# Tuning a helical minibinder against a multidrug transporter

This site on a multidrug transporter from Bacillota poses a mixed chemical problem. Aromatic and aliphatic side chains, which gain from being shielded from water, lie among charged and polar groups, which need new partners if their water is taken away. A 74-residue minibinder has to accommodate both kinds. All structures and effects described here come from a prediction model, not from measurement, and real binding may differ.

Target sequence: MEDGRFTKQDWKLFKEKLSGWQEAYMDKLNREYMEILNGEGNPSDKFWHLEKRIKTDKRSPGVQLQLTRTDMVWNIIALINNEVISLEDLNGFSDTLKETVDRILA

Starting binder sequence: SDLEELEDIIFDILRYLNRNSRRAIKEAREAMEEDDDGYGNSDAVDSLQEALLDIEELIQSVMRPIFRVLMELR

Computed backbone of the complex, before any changes:
Amino acid sequence: MEDGRFTKQDWKLFKEKLSGWQEAYMDKLNREYMEILNGEGNPSDKFWHLEKRIKTDKRSPGVQLQLTRTDMVWNIIALINNEVISLEDLNGFSDTLKETVDRILA
Amino acid sequence: SDLEELEDIIFDILRYLNRNSRRAIKEAREAMEEDDDGYGNSDAVDSLQEALLDIEELIQSVMRPIFRVLMELR
């Protein structure tokens, strides 16, 4: 069974912030893709380099993430591990959630 | 208490798995990028890179239920 109101508020906040985090991450990726296309090399090498990057990057939690309440904290850890967000992005979440994340990342 | 001890052990397991798997995967990826000259070995390097991504997902699929157990104890 899920926790009480405390966990529900964290879950609401996570859902509100996730799309913004993922949009910012994908904006960063899109800029990197433009660098690939504008860089040195044969057009074909750039094309396949971009395809390989997209194939890899789409697996990142910054691009797609299974959204379940029970996995919320682990998903936050995955987002930090993949440098989609940082600990400072957890402002507004409960102290319990922040403590749990800190213990796993320490 | 035994419950607090179990909680601490699970946190230690999660911290160890997270830290060491991330380090190993990062080092493996960097090594593959340094050795990839794009000729002759391209298919093999691509296969290894795909396997590395599969391994990352497998590790996540293992750590997630362990974390769920931790949350049930709290």

Both binder helices touch the target. Each mutant is built on, and compared with, the best design so far, called the baseline.

## 1. F11M, D46N and R68A

My guess from the model is that F11M, D46N and R68A together weaken binding. In helix 1, Met11 still packs against target Arg103 and Ile104 but loses the contact Phe11 makes with Thr100. In helix 2, Asn46 and Ala68 give up salt bridges to target Lys52 and Asp71, respectively. Any of these losses could be responsible, and the starting design remains the baseline.

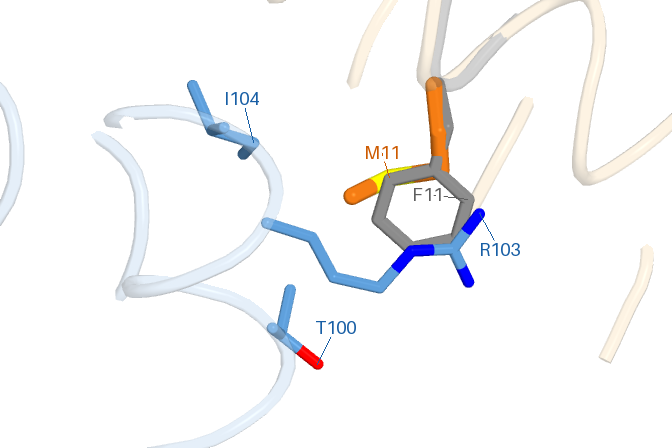
F11M beside target Thr100, Arg103 and Ile104, with the old side chain gray, the new one orange and target residues blue. Here and below, any dashes link polar atoms that lie close in one sampled model; the text follows the consensus of the predictions, so the two can differ.

## 2. R64K

Given R64K, the model would expect essentially unaltered binding. Like the arginine, lysine at this helix 2 position packs against target Asp71 and Trp74 and forms a salt bridge with Asp71. Either long, positive side chain seems to serve, and the baseline keeps Arg64.

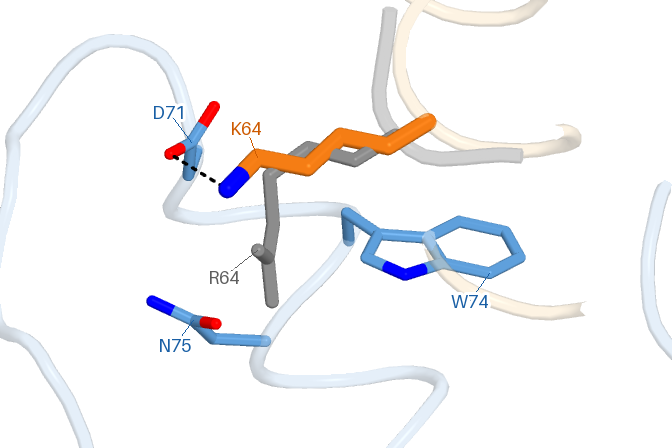
R64K with target Asp71, Trp74 and Asn75.

## 3. R15K

With R15K, the predicted interface is about as good as the baseline's. Lys15, in helix 1, retains the packing against target Ile104 and Ala106 but drops the arginine's hydrogen bond to the backbone of Arg103. That bond appears dispensable, though the mutation offers no gain and is set aside.

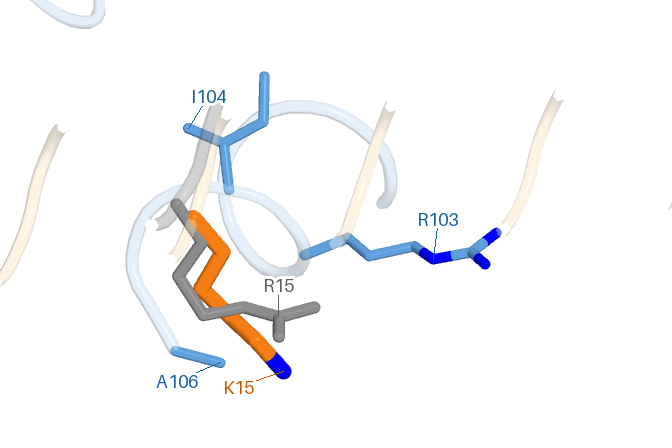
R15K with target Arg103, Ile104 and Ala106.

## 4. Q49E

My prediction is that Q49E leaves binding much as it is. Gln49, in helix 2, hydrogen-bonds to target Lys52, whereas the glutamate only grazes it despite their opposite charges. Elsewhere, binder Met71 gains a contact with target Arg5. The baseline keeps its glutamine.

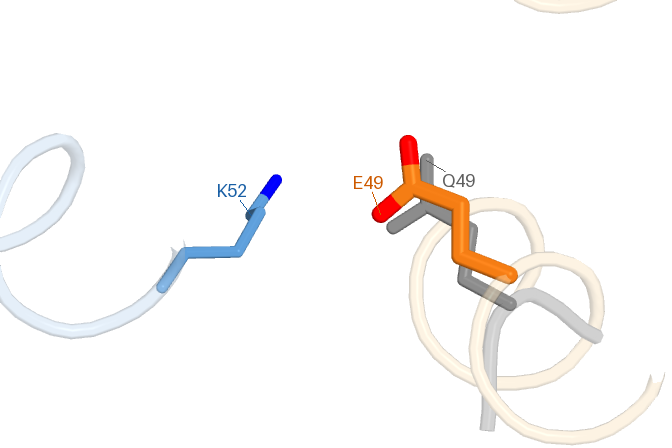
Q49E with target Lys52.

## 5. R74E

For R74E, the model expects no real change in binding. Binder Arg74, at the chain's end, lies near the like-charged target Arg103. Glutamate removes that pairing but finds no lasting partner. Repulsion at this terminus probably costs little, and the mutation is not adopted.

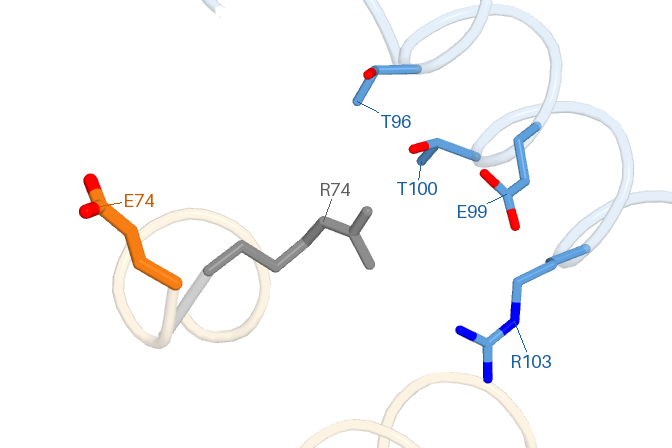
R74E with target Thr96, Glu99, Thr100 and Arg103.

## 6. F67W

The F67W interface is modelled as roughly equal to the baseline's. Phe67, in helix 2, rests on target Val73, Trp74, Thr100 and Ile104. Tryptophan preserves these contacts, reaches target Phe6 and hydrogen-bonds to the backbone of Thr70. The patch seems to accept a larger ring without rewarding it, so Phe67 stays.

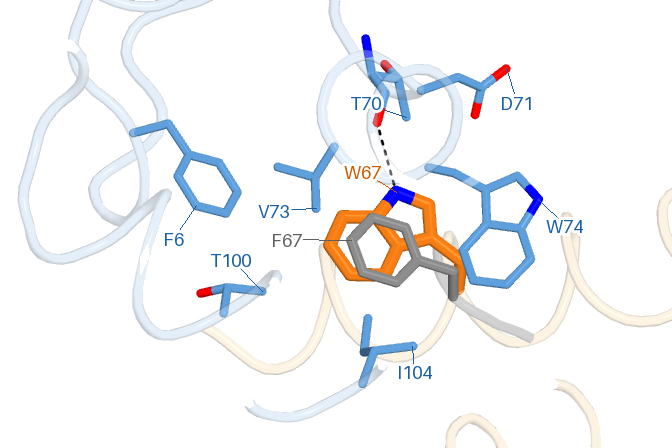
F67W with target Phe6, Thr70, Val73, Trp74, Thr100 and Ile104.

## 7. N18W

I would predict that N18W weakens binding. In helix 1, Asn18's hydrogen bond to target Asn81 gives way to packing against Trp74, Ile77 and Asn81. Binder Arg15 gains a backbone partner in target Ile104, but Gln60 loses its hydrogen bond to target Trp74, and Phe67 its contact with target Thr100. The bulky ring may disturb how helix 2 sits, and it is discarded.

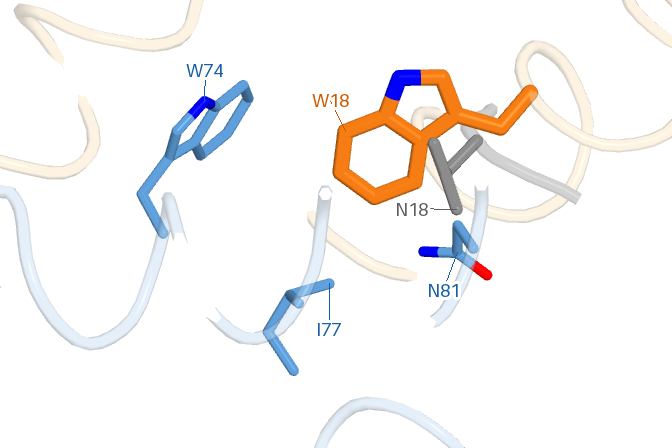
N18W with target Trp74, Ile77 and Asn81, the old binder laid onto the new pose.

## 8. L53H

Given L53H, the model would expect diminished binding. Leu53, in helix 2, packs against target Thr56 and Arg59, and its backbone hydrogen-bonds to Arg59. Histidine retains only the Arg59 packing. Binder Glu57 also loses its salt bridge to Arg59, while Arg64 and Phe67 slip off target Trp74. A rigid ring seems to fit poorly here, so the baseline stands.

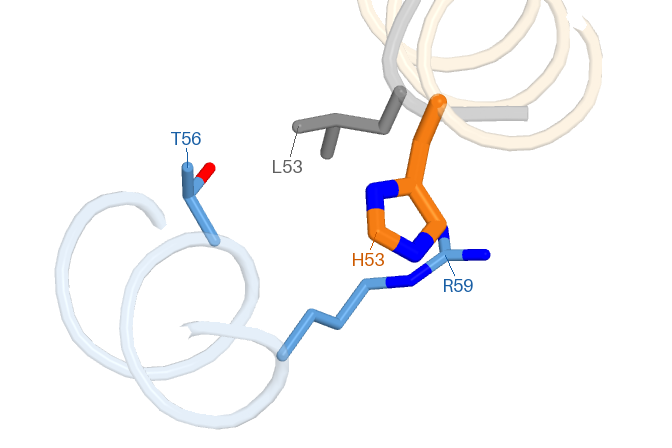
L53H with target Thr56 and Arg59.

## 9. L53Q

With L53Q, the computed interface is better than the baseline's. Glutamine keeps leucine's packing against target Thr56 and Arg59, while hydrogen-bonding to Arg59 and to the backbone of Thr56. A flexible chain ending in an amide can both donate and accept hydrogen bonds, which plausibly suits this polar spot. This mutant becomes the baseline.

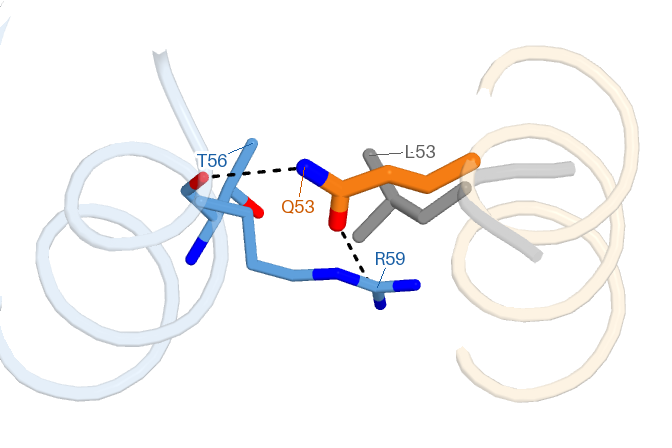
L53Q with target Thr56 and Arg59.

## 10. R64Q

My guess from the model is that R64Q weakens binding. Glutamine still touches target Trp74, but trades the Asp71 salt bridge for a hydrogen bond and loses the baseline's bond to Asn75. Binder Gln60's bond to Trp74 also goes, as other contacts shift near the binder's end. Since lysine is tolerated, the missing positive charge is a likely cause. Arg64 is retained.

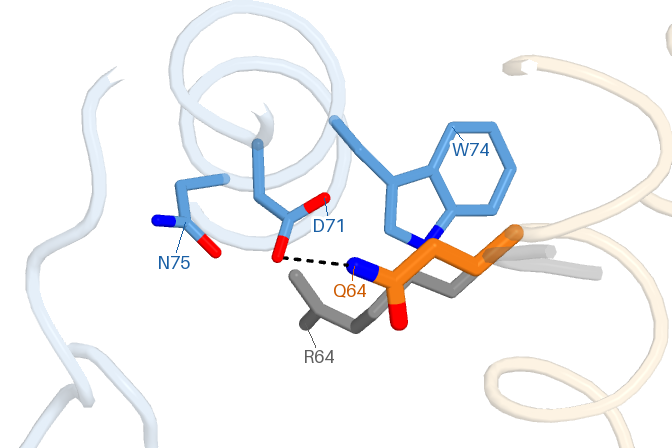
R64Q with target Asp71, Trp74 and Asn75.

## 11. F11D, R15L and M63A

Given F11D, R15L and M63A together, the model would expect greatly diminished binding. It cannot place this mutant reliably, so the new contacts are unknown. In the baseline, Phe11 and Arg15 cover target Ile104 and its neighbours, while Met63 lies against target Trp74. Putting a charge on a nonpolar patch and trimming the methionine could both be costly, but the effects cannot be separated. None is kept.

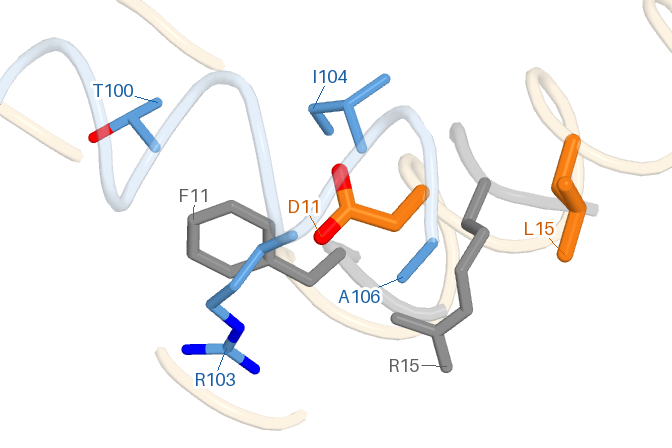
F11D and R15L with target Thr100, Arg103, Ile104 and Ala106, the mutant laid onto the baseline's pose.

## 12. L14Y

The L14Y interface is predicted to improve on the baseline's. Leu14, in helix 1, reaches only target Ile104. Tyrosine also covers Trp74 and Ile77 and hydrogen-bonds to Asn81, so its ring and hydroxyl appear to match a nonpolar patch with a polar rim. Among the accompanying shifts, binder Glu7 gains a salt bridge to target Arg103, while Asn18 and Gln60 lose their hydrogen bonds. Tyr14 joins Gln53 in the baseline.

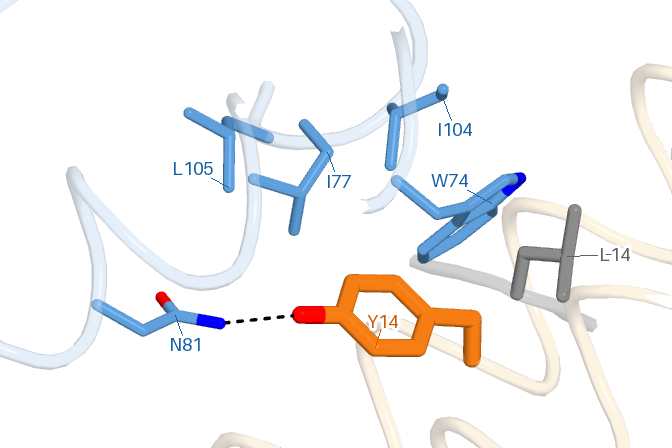
L14Y with target Trp74, Ile77, Asn81, Ile104 and Leu105.

## 13. Q53L

I expect the reversion Q53L to weaken binding. Leucine packs against target Thr56 and Arg59 as glutamine does, but cannot make the amide's hydrogen bond to the Thr56 backbone. Binder Asn18 regains its bond to target Asn81, apparently without compensating. This supports a role for the amide, and Gln53 stays.

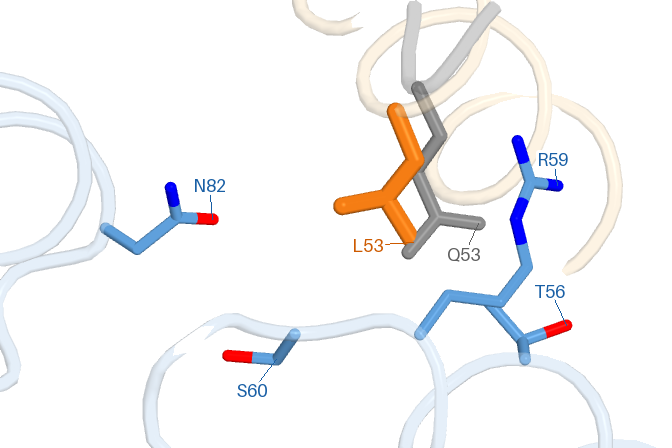
Q53L with target Thr56, Arg59, Ser60 and Asn82.

## 14. Q60N

For Q60N, the model expects binding to hold about level. Binder Gln60, in helix 2, now only brushes target Trp74, Ile77 and Ala78. The shorter asparagine packs against Trp74 and hydrogen-bonds to it, and binder Phe67 gains contact with target Ile104. Why these additions bring no benefit is unclear. The baseline is unchanged.

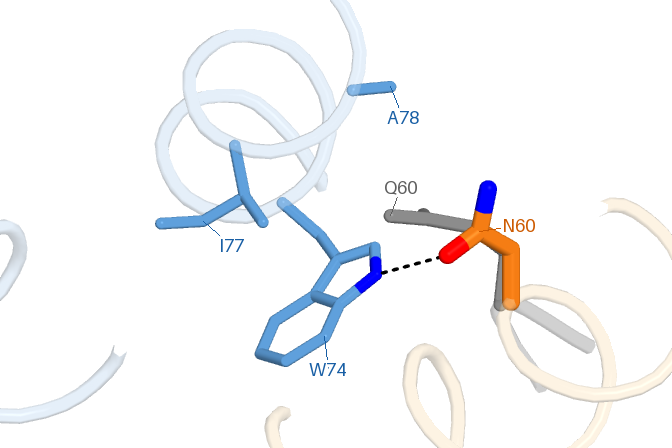
Q60N with target Trp74, Ile77 and Ala78.

## 15. F67M

With F67M, the predicted interface is far worse than the baseline's. Phe67 here packs against target Phe6, Val73, Trp74 and Thr100, whereas methionine just skims Trp74 and Ile104. Because tryptophan is tolerated, the patch seems to need a broad aromatic face that a slender hydrophobic chain cannot supply. Phe67 is retained.

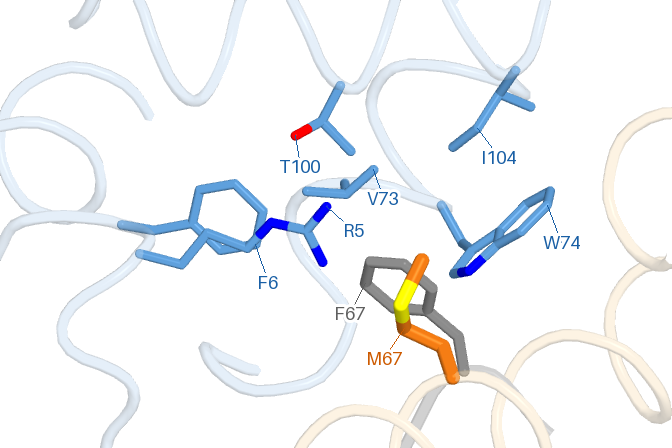
F67M with target Arg5, Phe6, Val73, Trp74, Thr100 and Ile104.

## 16. R64E

My prediction is that R64E weakens binding. Glutamate still packs against target Asp71 and Trp74, but it sets a negative charge beside Asp71 in place of the salt bridge and loses the hydrogen bond to Asn75. As with glutamine, packing alone seems insufficient, and the mutation is dropped.

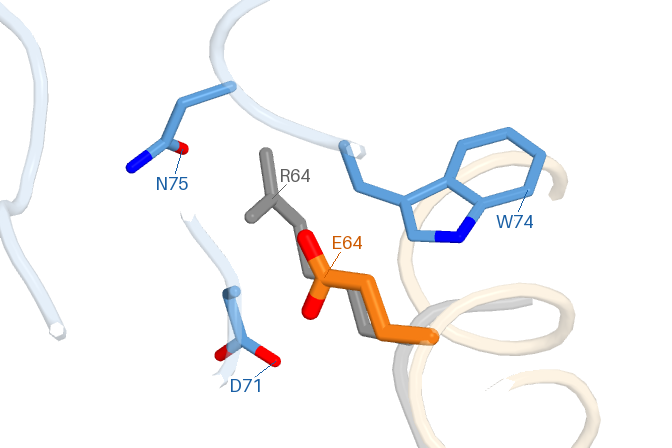
R64E with target Asp71, Trp74 and Asn75.

## 17. R22L, R64K and R74D

Given R22L, R64K and R74D together, the model would expect improved binding. Leu22, in helix 1, largely gives up the arginine's contact with target Asn81. Lys64 keeps the packing on target Asp71 and Trp74 and the bond to Asn75, though not the salt bridge. Binder Asp74 removes the like-charge pairing with target Arg103 and forms a salt bridge with Arg5.

Binder Phe11 also gains contact with target Trp74, while Arg15 and Arg19 lose some around target Ile104 and Leu105. The new salt bridge is a tempting explanation, but R64K and the related R74E are each neutral on an earlier baseline, and no single mutation can be credited. All three are carried forward.

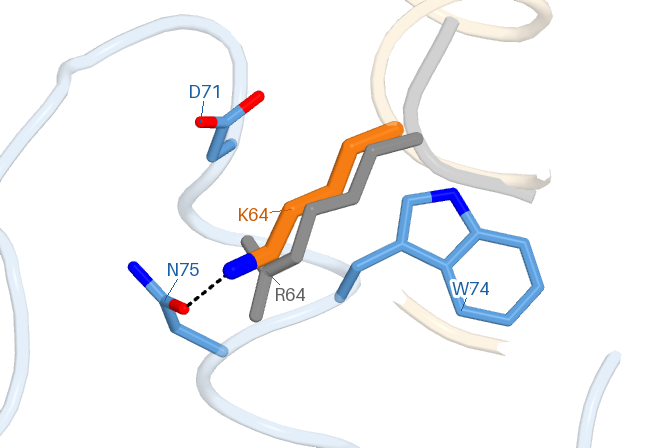
R64K with target Asp71, Trp74 and Asn75.

## 18. A28G, F67M and L70Y

With A28G, F67M and L70Y, the computed interface falls far below the baseline's. Binder position 28 makes no lasting contact either way, although glycine can destabilize a helix. Unlike Leu70, binder Tyr70 packs against and hydrogen-bonds to target Arg5. Met67 keeps target Trp74 but loses Phe6 and Val73. Given its effect alone, F67M is the likeliest cause. The baseline stands.

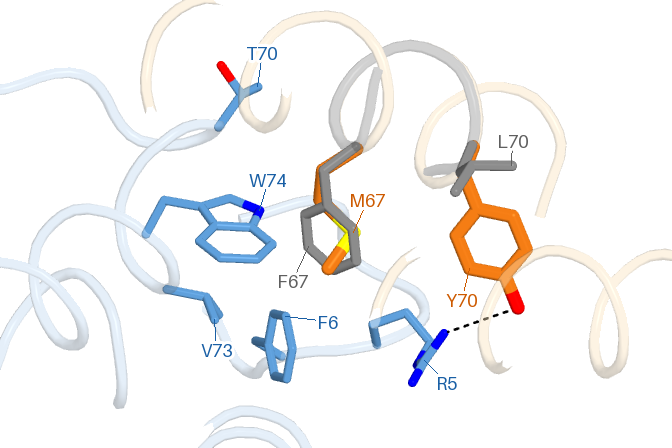
F67M and L70Y with target Arg5, Phe6, Thr70, Val73 and Trp74.

## 19. L3I, E56S and F67M

My guess from the model is that L3I, E56S and F67M greatly weaken binding. Binder position 3 has no lasting target contact before or after, and Ser56 preserves the glutamate's hydrogen bond to target Asn82. Met67 again loses target Phe6 and Val73, making it the chief suspect. Helix 1 gains contacts with target Glu83, but binder Gln53 loses its bond to the target Thr56 backbone. These mutations are discarded.

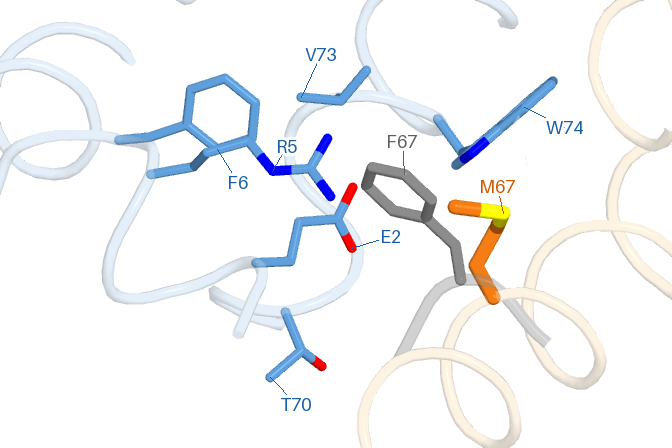
F67M with target Glu2, Arg5, Phe6, Thr70, Val73 and Trp74.

## What this target wants from a binder

The best design is mutant 17, which carries L14Y, R22L, L53Q, R64K and R74D. Its interface is confidently modelled, and it is predicted to bind far better than the starting design.

Final binder sequence: SDLEELEDIIFDIYRYLNRNSLRAIKEAREAMEEDDDGYGNSDAVDSLQEALQDIEELIQSVMKPIFRVLMELD

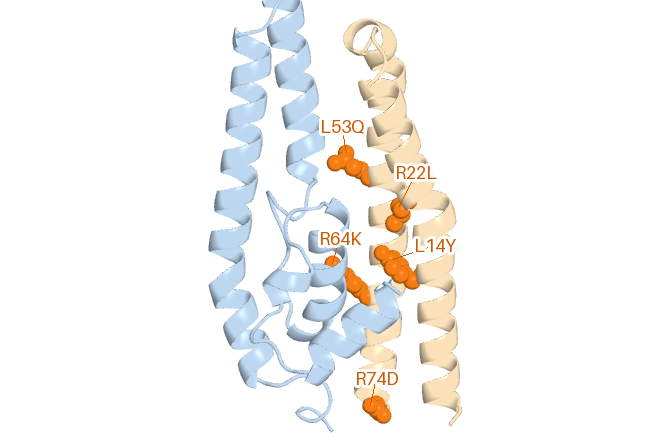
The final complex, with the target pale blue, the binder pale orange and side chains that differ from the start as orange spheres.

The predictions favor aromatic cover for the target's nonpolar patch around Trp74 and Ile104. Binder position 67 needs a ring, either phenylalanine or tryptophan, and position 14 does better with tyrosine, which also reaches target Asn81. Binder Phe11 and Met63 complete this cover, although they are changed only alongside other residues, so their individual worth is uncertain.

Around that patch, the predictions favor glutamine at binder position 53, hydrogen-bonding to the target Thr56 backbone, and arginine or lysine at position 64, beside target Asp71. Acidic binder residues pair with target Arg5, Lys52, Arg59 and Arg103, though none is shown to help by itself. Binder positions 15, 49 and 60 tolerate the conservative swaps tried.

The model argues against methionine at binder position 67, glutamine or glutamate at 64, histidine or leucine at 53, and tryptophan at 18. An added contact is no guarantee of better predicted binding, so each mutation is best judged by what happens across the whole interface.